# A minibinder for proteasome subunit alpha type-3

The target was proteasome subunit alpha type-3.

Target sequence: MSTIGTGYDLSASQFSPDGRVFQIDYASKAVEKSGTVIGIRGKDAVVLAVEKIITSKLYEPDAGGRIFTIEKNIGMAVAGLVADGNFVADIARQEAANYRQQFEQAIPLKHLCHRVAGYVHAYTLYSAVRPFGLSIILASWDEVEGPQLYKIEPSGSSFGYFACASGKAKQLAKTEMEKLKMDMRTDELVESAGEIIYKVHDELKDKDFRFEMGLVGRVTGGLHLINPSELTEKARKAGDAANKDEDSDNETH

Starting binder sequence: DKDKEIRAELFQLFRELLELADDNDAASKEAKKALAEEFKALAKKYPGSNSDRLIKFVDAIAKRR

In silico complex, binder last:
Amino acid sequence: MSTIGTGYDLSASQFSPDGRVFQIDYASKAVEKSGTVIGIRGKDAVVLAVEKIITSKLYEPDAGGRIFTIEKNIGMAVAGLVADGNFVADIARQEAANYRQQFEQAIPLKHLCHRVAGYVHAYTLYSAVRPFGLSIILASWDEVEGPQLYKIEPSGSSFGYFACASGKAKQLAKTEMEKLKMDMRTDELVESAGEIIYKVHDELKDKDFRFEMGLVGRVTGGLHLINPSELTEKARKAGDAANKDEDSDNETH
Amino acid sequence: DKDKEIRAELFQLFRELLELADDNDAASKEAKKALAEEFKALAKKYPGSNSDRLIKFVDAIAKRR
Repeated sequence: MSTIGTGYDLSASQFSPDGRVFQIDYASKAVEKSGTVIGIRGKDAVVLAVEKIITSKLYEPDAGGRIFTIEKNIGMAVAGLVADGNFVADIARQEAANYRQQFEQAIPLKHLCHRVAGYVHAYTLYSAVRPFGLSIILASWDEVEGPQLYKIEPSGSSFGYFACASGKAKQLAKTEMEKLKMDMRTDELVESAGEIIYKVHDELKDKDFRFEMGLVGRVTGGLHLINPSELTEKARKAGDAANKDEDSDNETH
Repeated sequence: DKDKEIRAELFQLFRELLELADDNDAASKEAKKALAEEFKALAKKYPGSNSDRLIKFVDAIAKRR
């Protein structure tokens, strides 16, 4: 018999009158302990950005990825349990492939969001399984629909956003996002994402992290790219510079 | 390429089973049982990284009353 909180321990973690709600609370706690993830819509692009907290230098740099490409024009970022993220990414890829096979068109992001949210919700309905320990952010861009951004909660509830956040610094990230301009150009967009992630990183509690991003937009030719070299470095430099300016804002002026 | 075809077949069985999940007439119960057995046989023959979790899920749908 598995231990409490694993989703396989049906005897201990489900003695509340509403065992399904109890398991959703555990899923939400897994999200709250995860490094921060954000999504932001710009004028012609959408960025997904992640605070990838580093616990060991022995892992490969891309171990435990939190950003996935679902379809050519669709990215997904997660906060929570990485293995659950891989599982849901596979579900999303199969839905996108099925849609393309059946309709000979790319799946609209809203439709993909509803299908994925349906699977997430279904995993909350059966006591023999556990809910996914994920918050899921989906992003796309094309010439017809423009930039789009959706978030799915562990319950399966979903909404569209101009900017959204999940993970351990969700509230601080949301506060910073309220300062953003609408319709940012891509350079401003990625720099803002870098500034937010670097600002919300808690250096006292979490010693080290890596900024990672996904980007989809006109600048990428409609392709979702993970860590595109120049723009990712621009975001990292903007985040690092903003922290150094704040810390070393000198007394001279 | 064969892995892509097998994954597509597994996913199709999974989707069909989920679409029947709330249907509880006799024909639907037999269809869910048959789909779950077909899914499990194929998943055990060609195991993936999440086969065990998927098998538990399809069993739960087929056994729901």

Every structure and outcome here was predicted by computer, and none was tested by experiment.

## The binder's first and third helices

Trial 1, F11Y+L54V, was predicted to diminish binding. It added a hydroxyl to a ring in the binder's first helix and shortened a hydrophobic side chain in the third. Neither the starting design nor the variant could be placed reliably on the target, so we had no contacts to explain the loss.

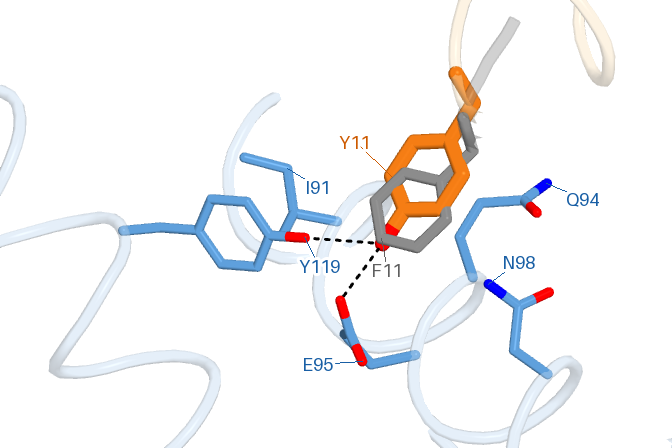
Binder substitution F11Y near target I91, Q94, E95 and Y119, with the old side chain gray, the new one orange and the target's residues blue. Dashes in these pictures mark polar contacts in a single prediction; the text follows the consensus of the predictions, so the two can differ.

In trial 2, A60L was inferior by the score to the starting design, our incumbent. Leucine put more hydrophobic bulk on the third helix, but the binder's placement remained uncertain.

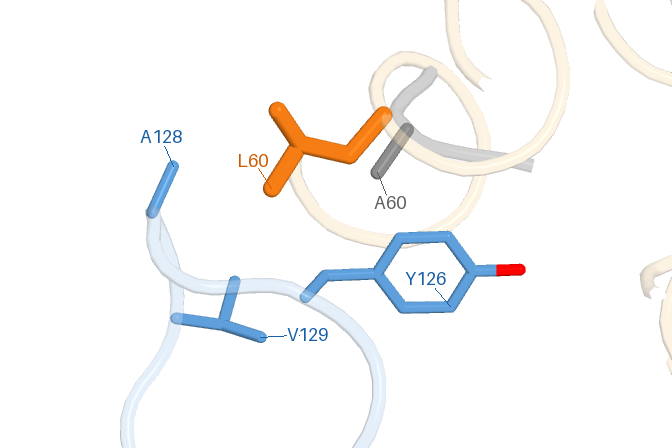
Binder substitution A60L near target Y126, A128 and V129.

Trial 3 tested F11L alone, and it was predicted to impair binding. Position 11 stayed hydrophobic but lost its ring. The ring may have mattered, although there was no dependable model of the complex to show why.

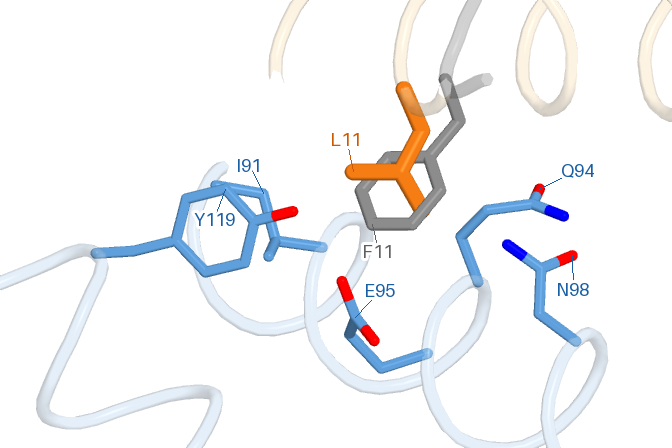
Binder substitution F11L near target I91, Q94, E95 and Y119.

A21L+R64I, in trial 4, was predicted to be tolerated, scoring about level with the incumbent. Extra hydrophobic surface in the first helix and at the binder's tail did not settle its position, and the starting design stayed in place.

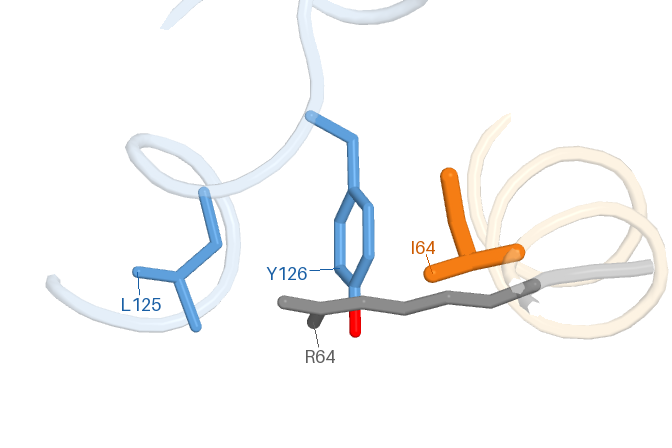
Binder substitution R64I near target L125 and Y126.

For trial 5, R53M+F57Y+A60Q was predicted to be damaging. The third helix lost a positive charge and gained two polar groups. With the interface still unresolved, we could not separate their effects.

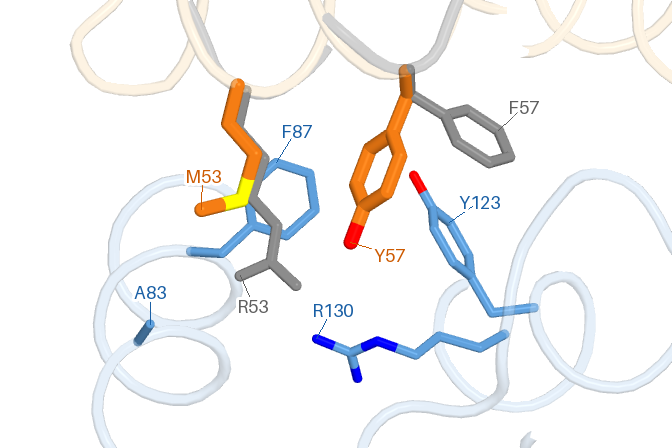
Binder substitutions R53M and F57Y near target F87, Y123 and R130, with the old binder laid onto the new pose.

Trial 6, R15L+N50Q+K56V, was inferior by the score. It replaced a positive residue with a hydrophobic one in both the first and third helices, and lengthened an amide in the loop before the third. Again there were no trustworthy contacts to interpret.

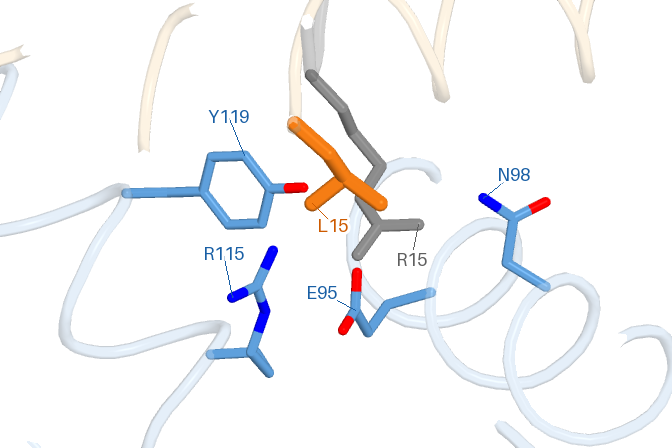
Binder substitution R15L near target E95, N98, R115 and Y119.

In trial 7, F57L was predicted to boost binding. The binder now took up a definite position, with L57 in its third helix nestled against target A122, Y123, Y126 and V129, where a target helix gives way to a loop. That patch is largely hydrophobic, and a branched leucine plausibly fitted it better than a larger, rigid ring. Since this substitution came alone, it earned the credit, and the variant became the incumbent.

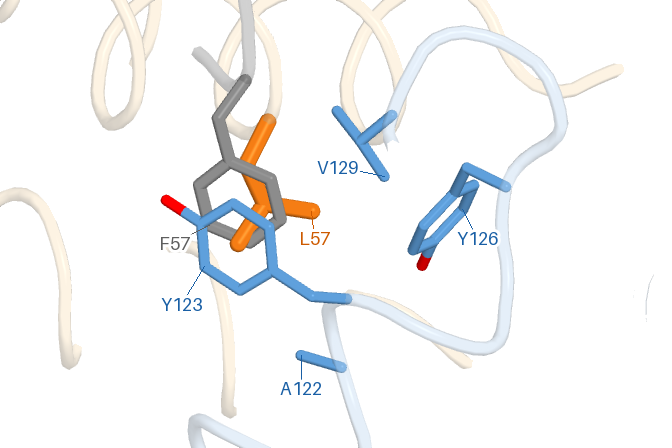
Binder substitution F57L with target A122, Y123, Y126 and V129.

## The target helix bearing F87, D90 and E95

Trial 8 brought R15S+N50D, which was predicted to diminish binding. Binder R15 had formed a salt bridge with target E95, despite lying against the like-charged target R115. Serine made a hydrogen bond to R115 but gave up the bridge. In the binder's loop, N50 had touched target F87 and hydrogen-bonded to D90. Aspartate kept the F87 contact but set one negative charge beside another. Either change could have accounted for the loss.

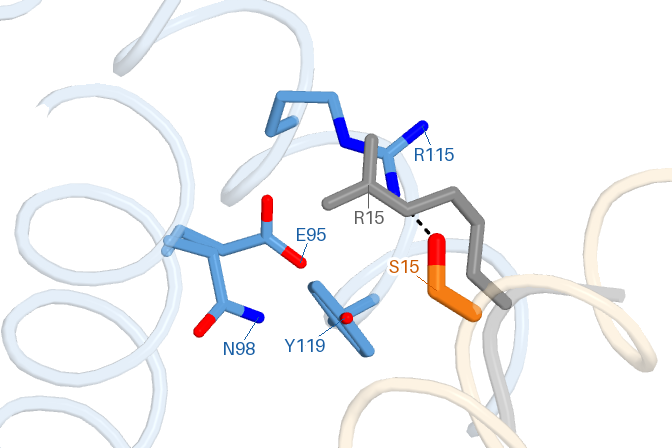
Binder substitution R15S with target E95, N98, R115 and Y119.

With R7K+L54M, trial 9 was predicted to improve binding greatly. Binder R7, in the first helix, had rested against target Q94, whereas K7 formed a salt bridge with D90. M54 kept the contact that leucine had made with target F87, and its flexible side chain may have followed the ring more closely. Binder F11 and R15 also gained contact with target E95, while R15 no longer leaned on R115. The two substitutions were carried forward together, their separate contributions unknown.

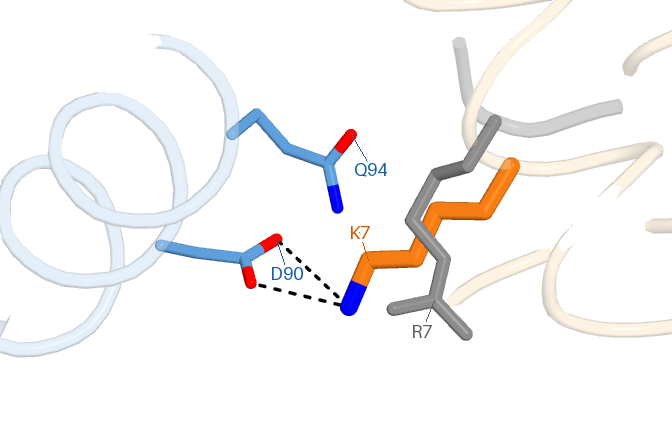
Binder substitution R7K with target D90 and Q94.

## The target's aromatic surface and its charged neighbours

Trial 10, F11S+R53Q+L57F, was far inferior by the score. In the incumbent, binder F11 lay across target I91, Q94, E95 and Y119. Binder R53 formed a salt bridge with D84, touched F87 and F132, and made a backbone hydrogen bond with Y123, though it sat near the positive R130. The variant removed the ring at 11 and the charge at 53, restored phenylalanine at 57, and could no longer be placed reliably. Any of the three might have contributed.

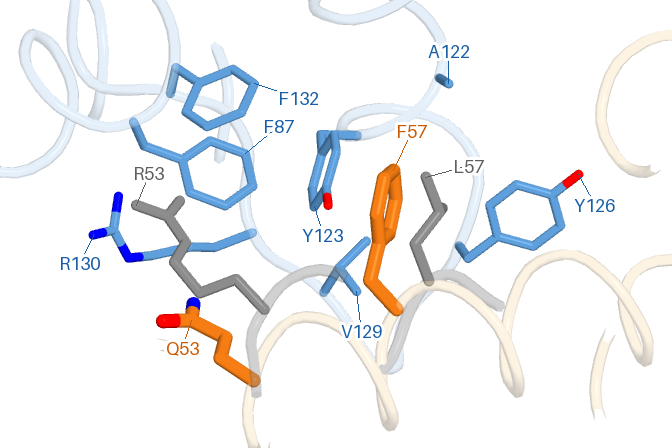
Binder substitutions L57F and R53Q with target F87, Y123, Y126, V129 and F132, the variant laid onto the earlier design's pose.

In trial 11, Q12M+R53K+K56R was predicted to impair binding. Binder K53 preserved the salt bridge to target D84 and most of arginine's other contacts, but lost F132. This suggested that arginine's broad, flat end offered something beyond charge. However, M12 also lost glutamine's faint contact with target N98, and binder R15 fitted less closely against E95. R56 only grazed target A128 and V129, as lysine had.

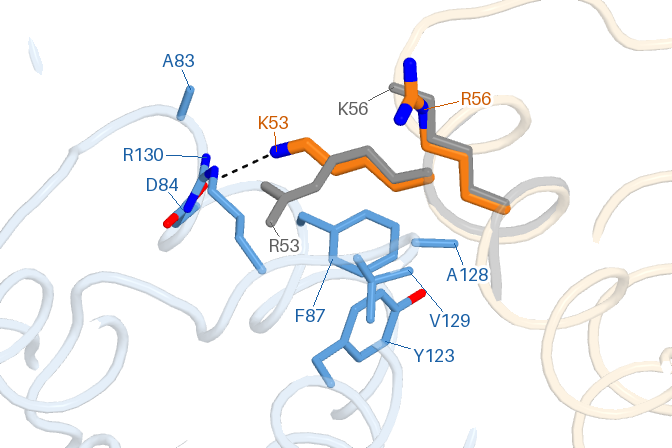
Binder substitutions R53K and K56R with target D84, F87, Y123, A128, V129 and R130.

F11L+E19R was predicted to be damaging in trial 12. Binder L11 still reached target Q94, E95 and Y119, but not the hydrophobic I91. Reversing the charge at binder position 19 ended a light contact with target R115, as repulsion might lead us to expect. Binder R15 gained contact with Y119 at the expense of E95, and K7 lost its bridge to D90. Together with trial 3, this pointed toward phenylalanine at position 11.

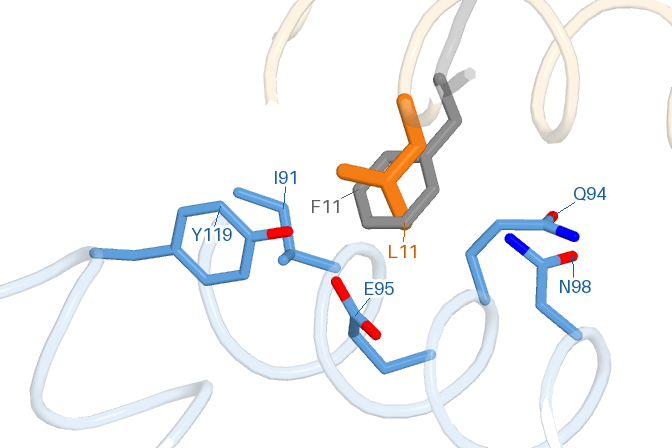
Binder substitution F11L with target I91, Q94, E95 and Y119.

Trial 13 combined F11Y+L57Q and was predicted to diminish binding sharply. Binder Y11 hydrogen-bonded to target D90 and kept I91 and Q94, but left E95 and Y119. Binder Q57 hydrogen-bonded to Y123 and kept V129, but left A122 and Y126.

The changes spread further. Binder A21 gained contact and a backbone hydrogen bond with target Y126, and A60 reached A128. Meanwhile, R15 lost its close fit against E95, and R53 lost both F132 and its backbone hydrogen bond with Y123. The new hydrogen bonds apparently did not repay the disturbance to the hydrophobic contacts.

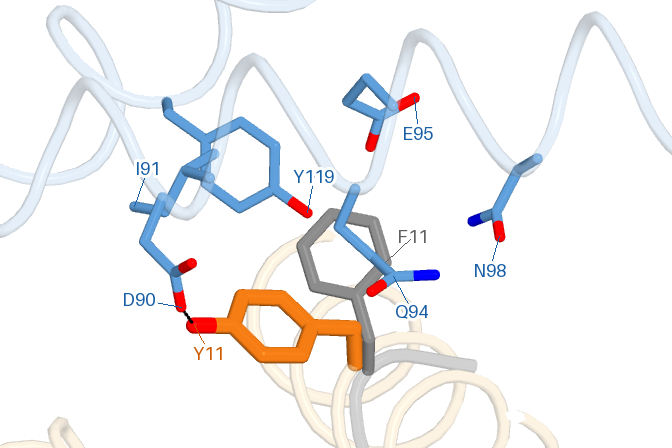
Binder substitution F11Y with target D90, I91, Q94, E95 and Y119.

In trial 14, K7A+E19M+R53E was predicted to be severely damaging. Binder K7 and R53 had paired with target D90 and D84, and E19 had brushed R115. All three charges were removed or reversed, and the model lost any dependable placement. A glutamate facing D84 would be expected to repel it, but this trial did not isolate that effect.

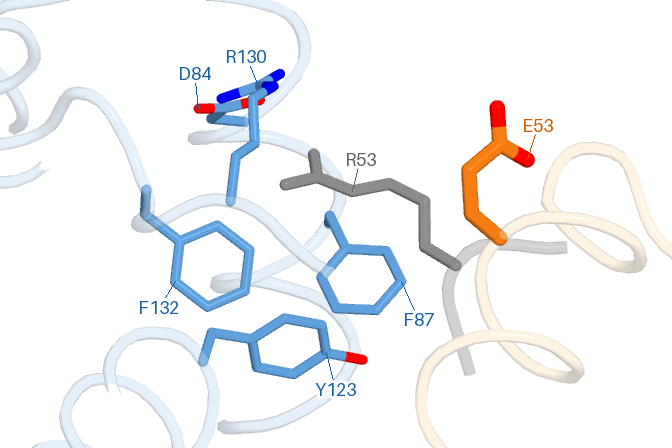
Binder substitution R53E with target D84, F87, Y123, R130 and F132, the variant laid onto the earlier design's pose.

## The binder's loops and flanking helices

Trial 15, N50V, was inferior by the score. Valine in this binder loop held no lasting contact with the target, giving up both F87 and the hydrogen bond to D90. The neighbouring binder S51 met F87 instead, and K7 lost its salt bridge. Asparagine probably suited the site because its neutral amide could donate a hydrogen bond to D90, which neither valine nor the aspartate of trial 8 could do.

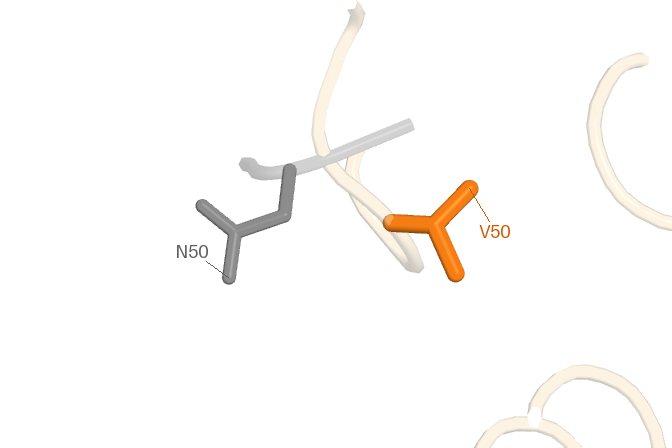
Binder substitution N50V, with the old binder laid onto the new pose and no target residue close enough to be drawn.

For trial 16, K7L+L57N was predicted to impair binding heavily. Binder position 7 lost the charge that had paired with target D90, and position 57 traded the leucine that had met A122, Y123, Y126 and V129 for a polar amide. The binder's position became uncertain. As in trial 13, a polar residue at 57 accompanied a large loss, though in both cases another substitution came with it.

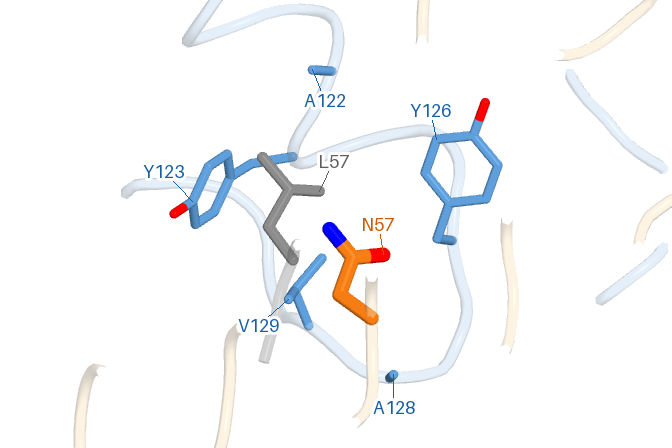
Binder substitution L57N with target A122, Y123, Y126, A128 and V129.

Trial 17, A8K+L18V+R64D, was predicted to be advantageous. In the binder's first helix, K8 skimmed target Q94 as alanine had, and the smaller V18 kept leucine's contact with Y119. At the binder's tail, D64 stayed against target Y126 but lacked arginine's hydrogen bond to it. These contacts did not explain the gain. All three substitutions passed into the new incumbent.

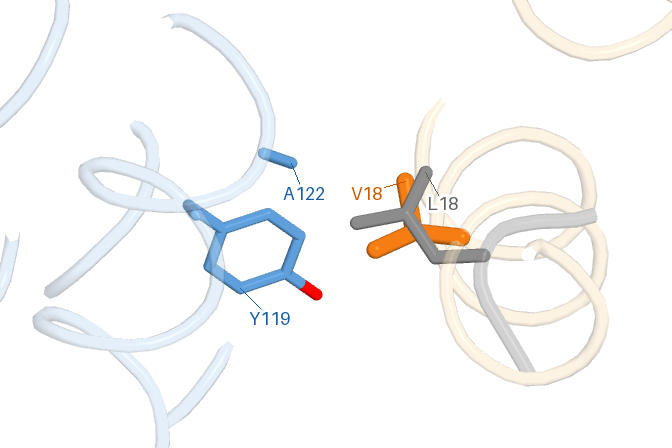
Binder substitution L18V with target Y119 and A122.

In trial 18, F14Q+R53F+A60Y was far inferior by the score. Binder F14 had lain against target Y119 and Y123, and the small A60 against Y126. The variant made position 14 polar, enlarged position 60 and removed the charge that R53 had offered target D84. No reliable placement remained. Lost aromatic contact, crowding and the missing salt bridge were all plausible causes.

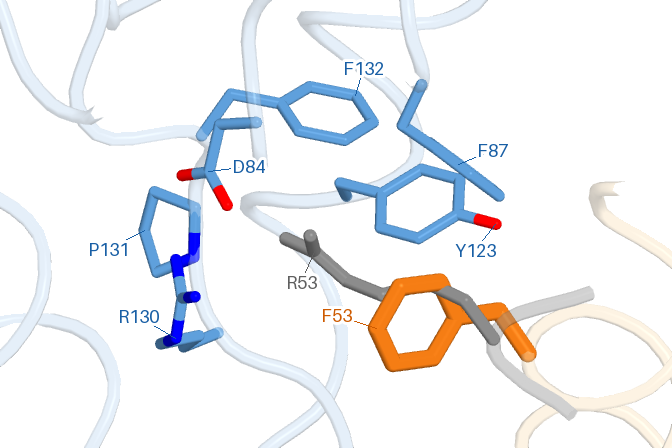
Binder substitution R53F with target D84, F87, Y123, R130 and F132.

## What the target asks of a binder

The best design overall came from trial 17 and carried R7K+A8K+L18V+L54M+F57L+R64D. It was far superior by the score to the starting design, and its interface was modelled with confidence.

Best binder sequence: DKDKEIKKELFQLFRELVELADDNDAASKEAKKALAEEFKALAKKYPGSNSDRMIKLVDAIAKDR

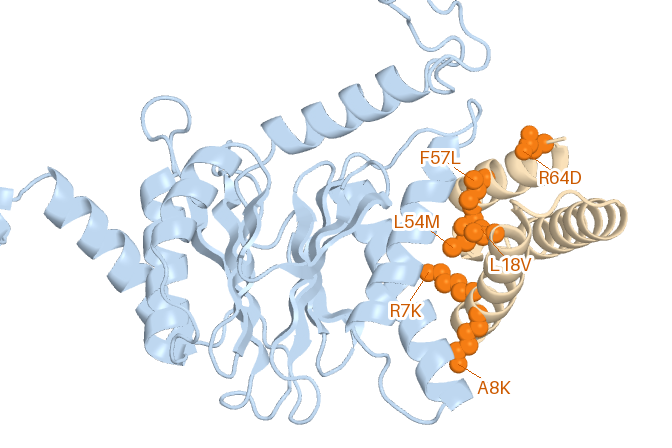
The whole final complex, with the target pale blue, the binder pale orange and the side chains that differ from the start as orange spheres.

The predictions favored a hydrophobic face formed by the binder's first and third helices. The clearest preference was for leucine at 57, against target A122, Y123, Y126 and V129. Phenylalanine was favored at 11, spanning target I91, Q94, E95 and Y119. Binder F14 and V18 also met Y119, with F14 reaching Y123, while M54 covered F87, and A60, I61 and D64 surrounded Y126. These supporting residues were never individually shown to be the best choices.

Around that face, the predictions favored complementary charges: binder R53 with target D84, R15 with E95, and E19 with R115, all salt bridges in the best design. Arginine at 53 also touched F87 and F132, and every variant that replaced it scored worse, although always with other substitutions present. Binder K7 and N50 were worth keeping too, but their bonds to target D90, seen in earlier incumbents, were not among the best design's confident contacts.

The predictions argued against aromatic or polar residues at binder position 57, smaller or hydroxyl-bearing residues at 11, valine at 50, and acidic side chains facing target D84 or D90. They also cautioned against giving up hydrophobic contact merely to add a hydrogen bond.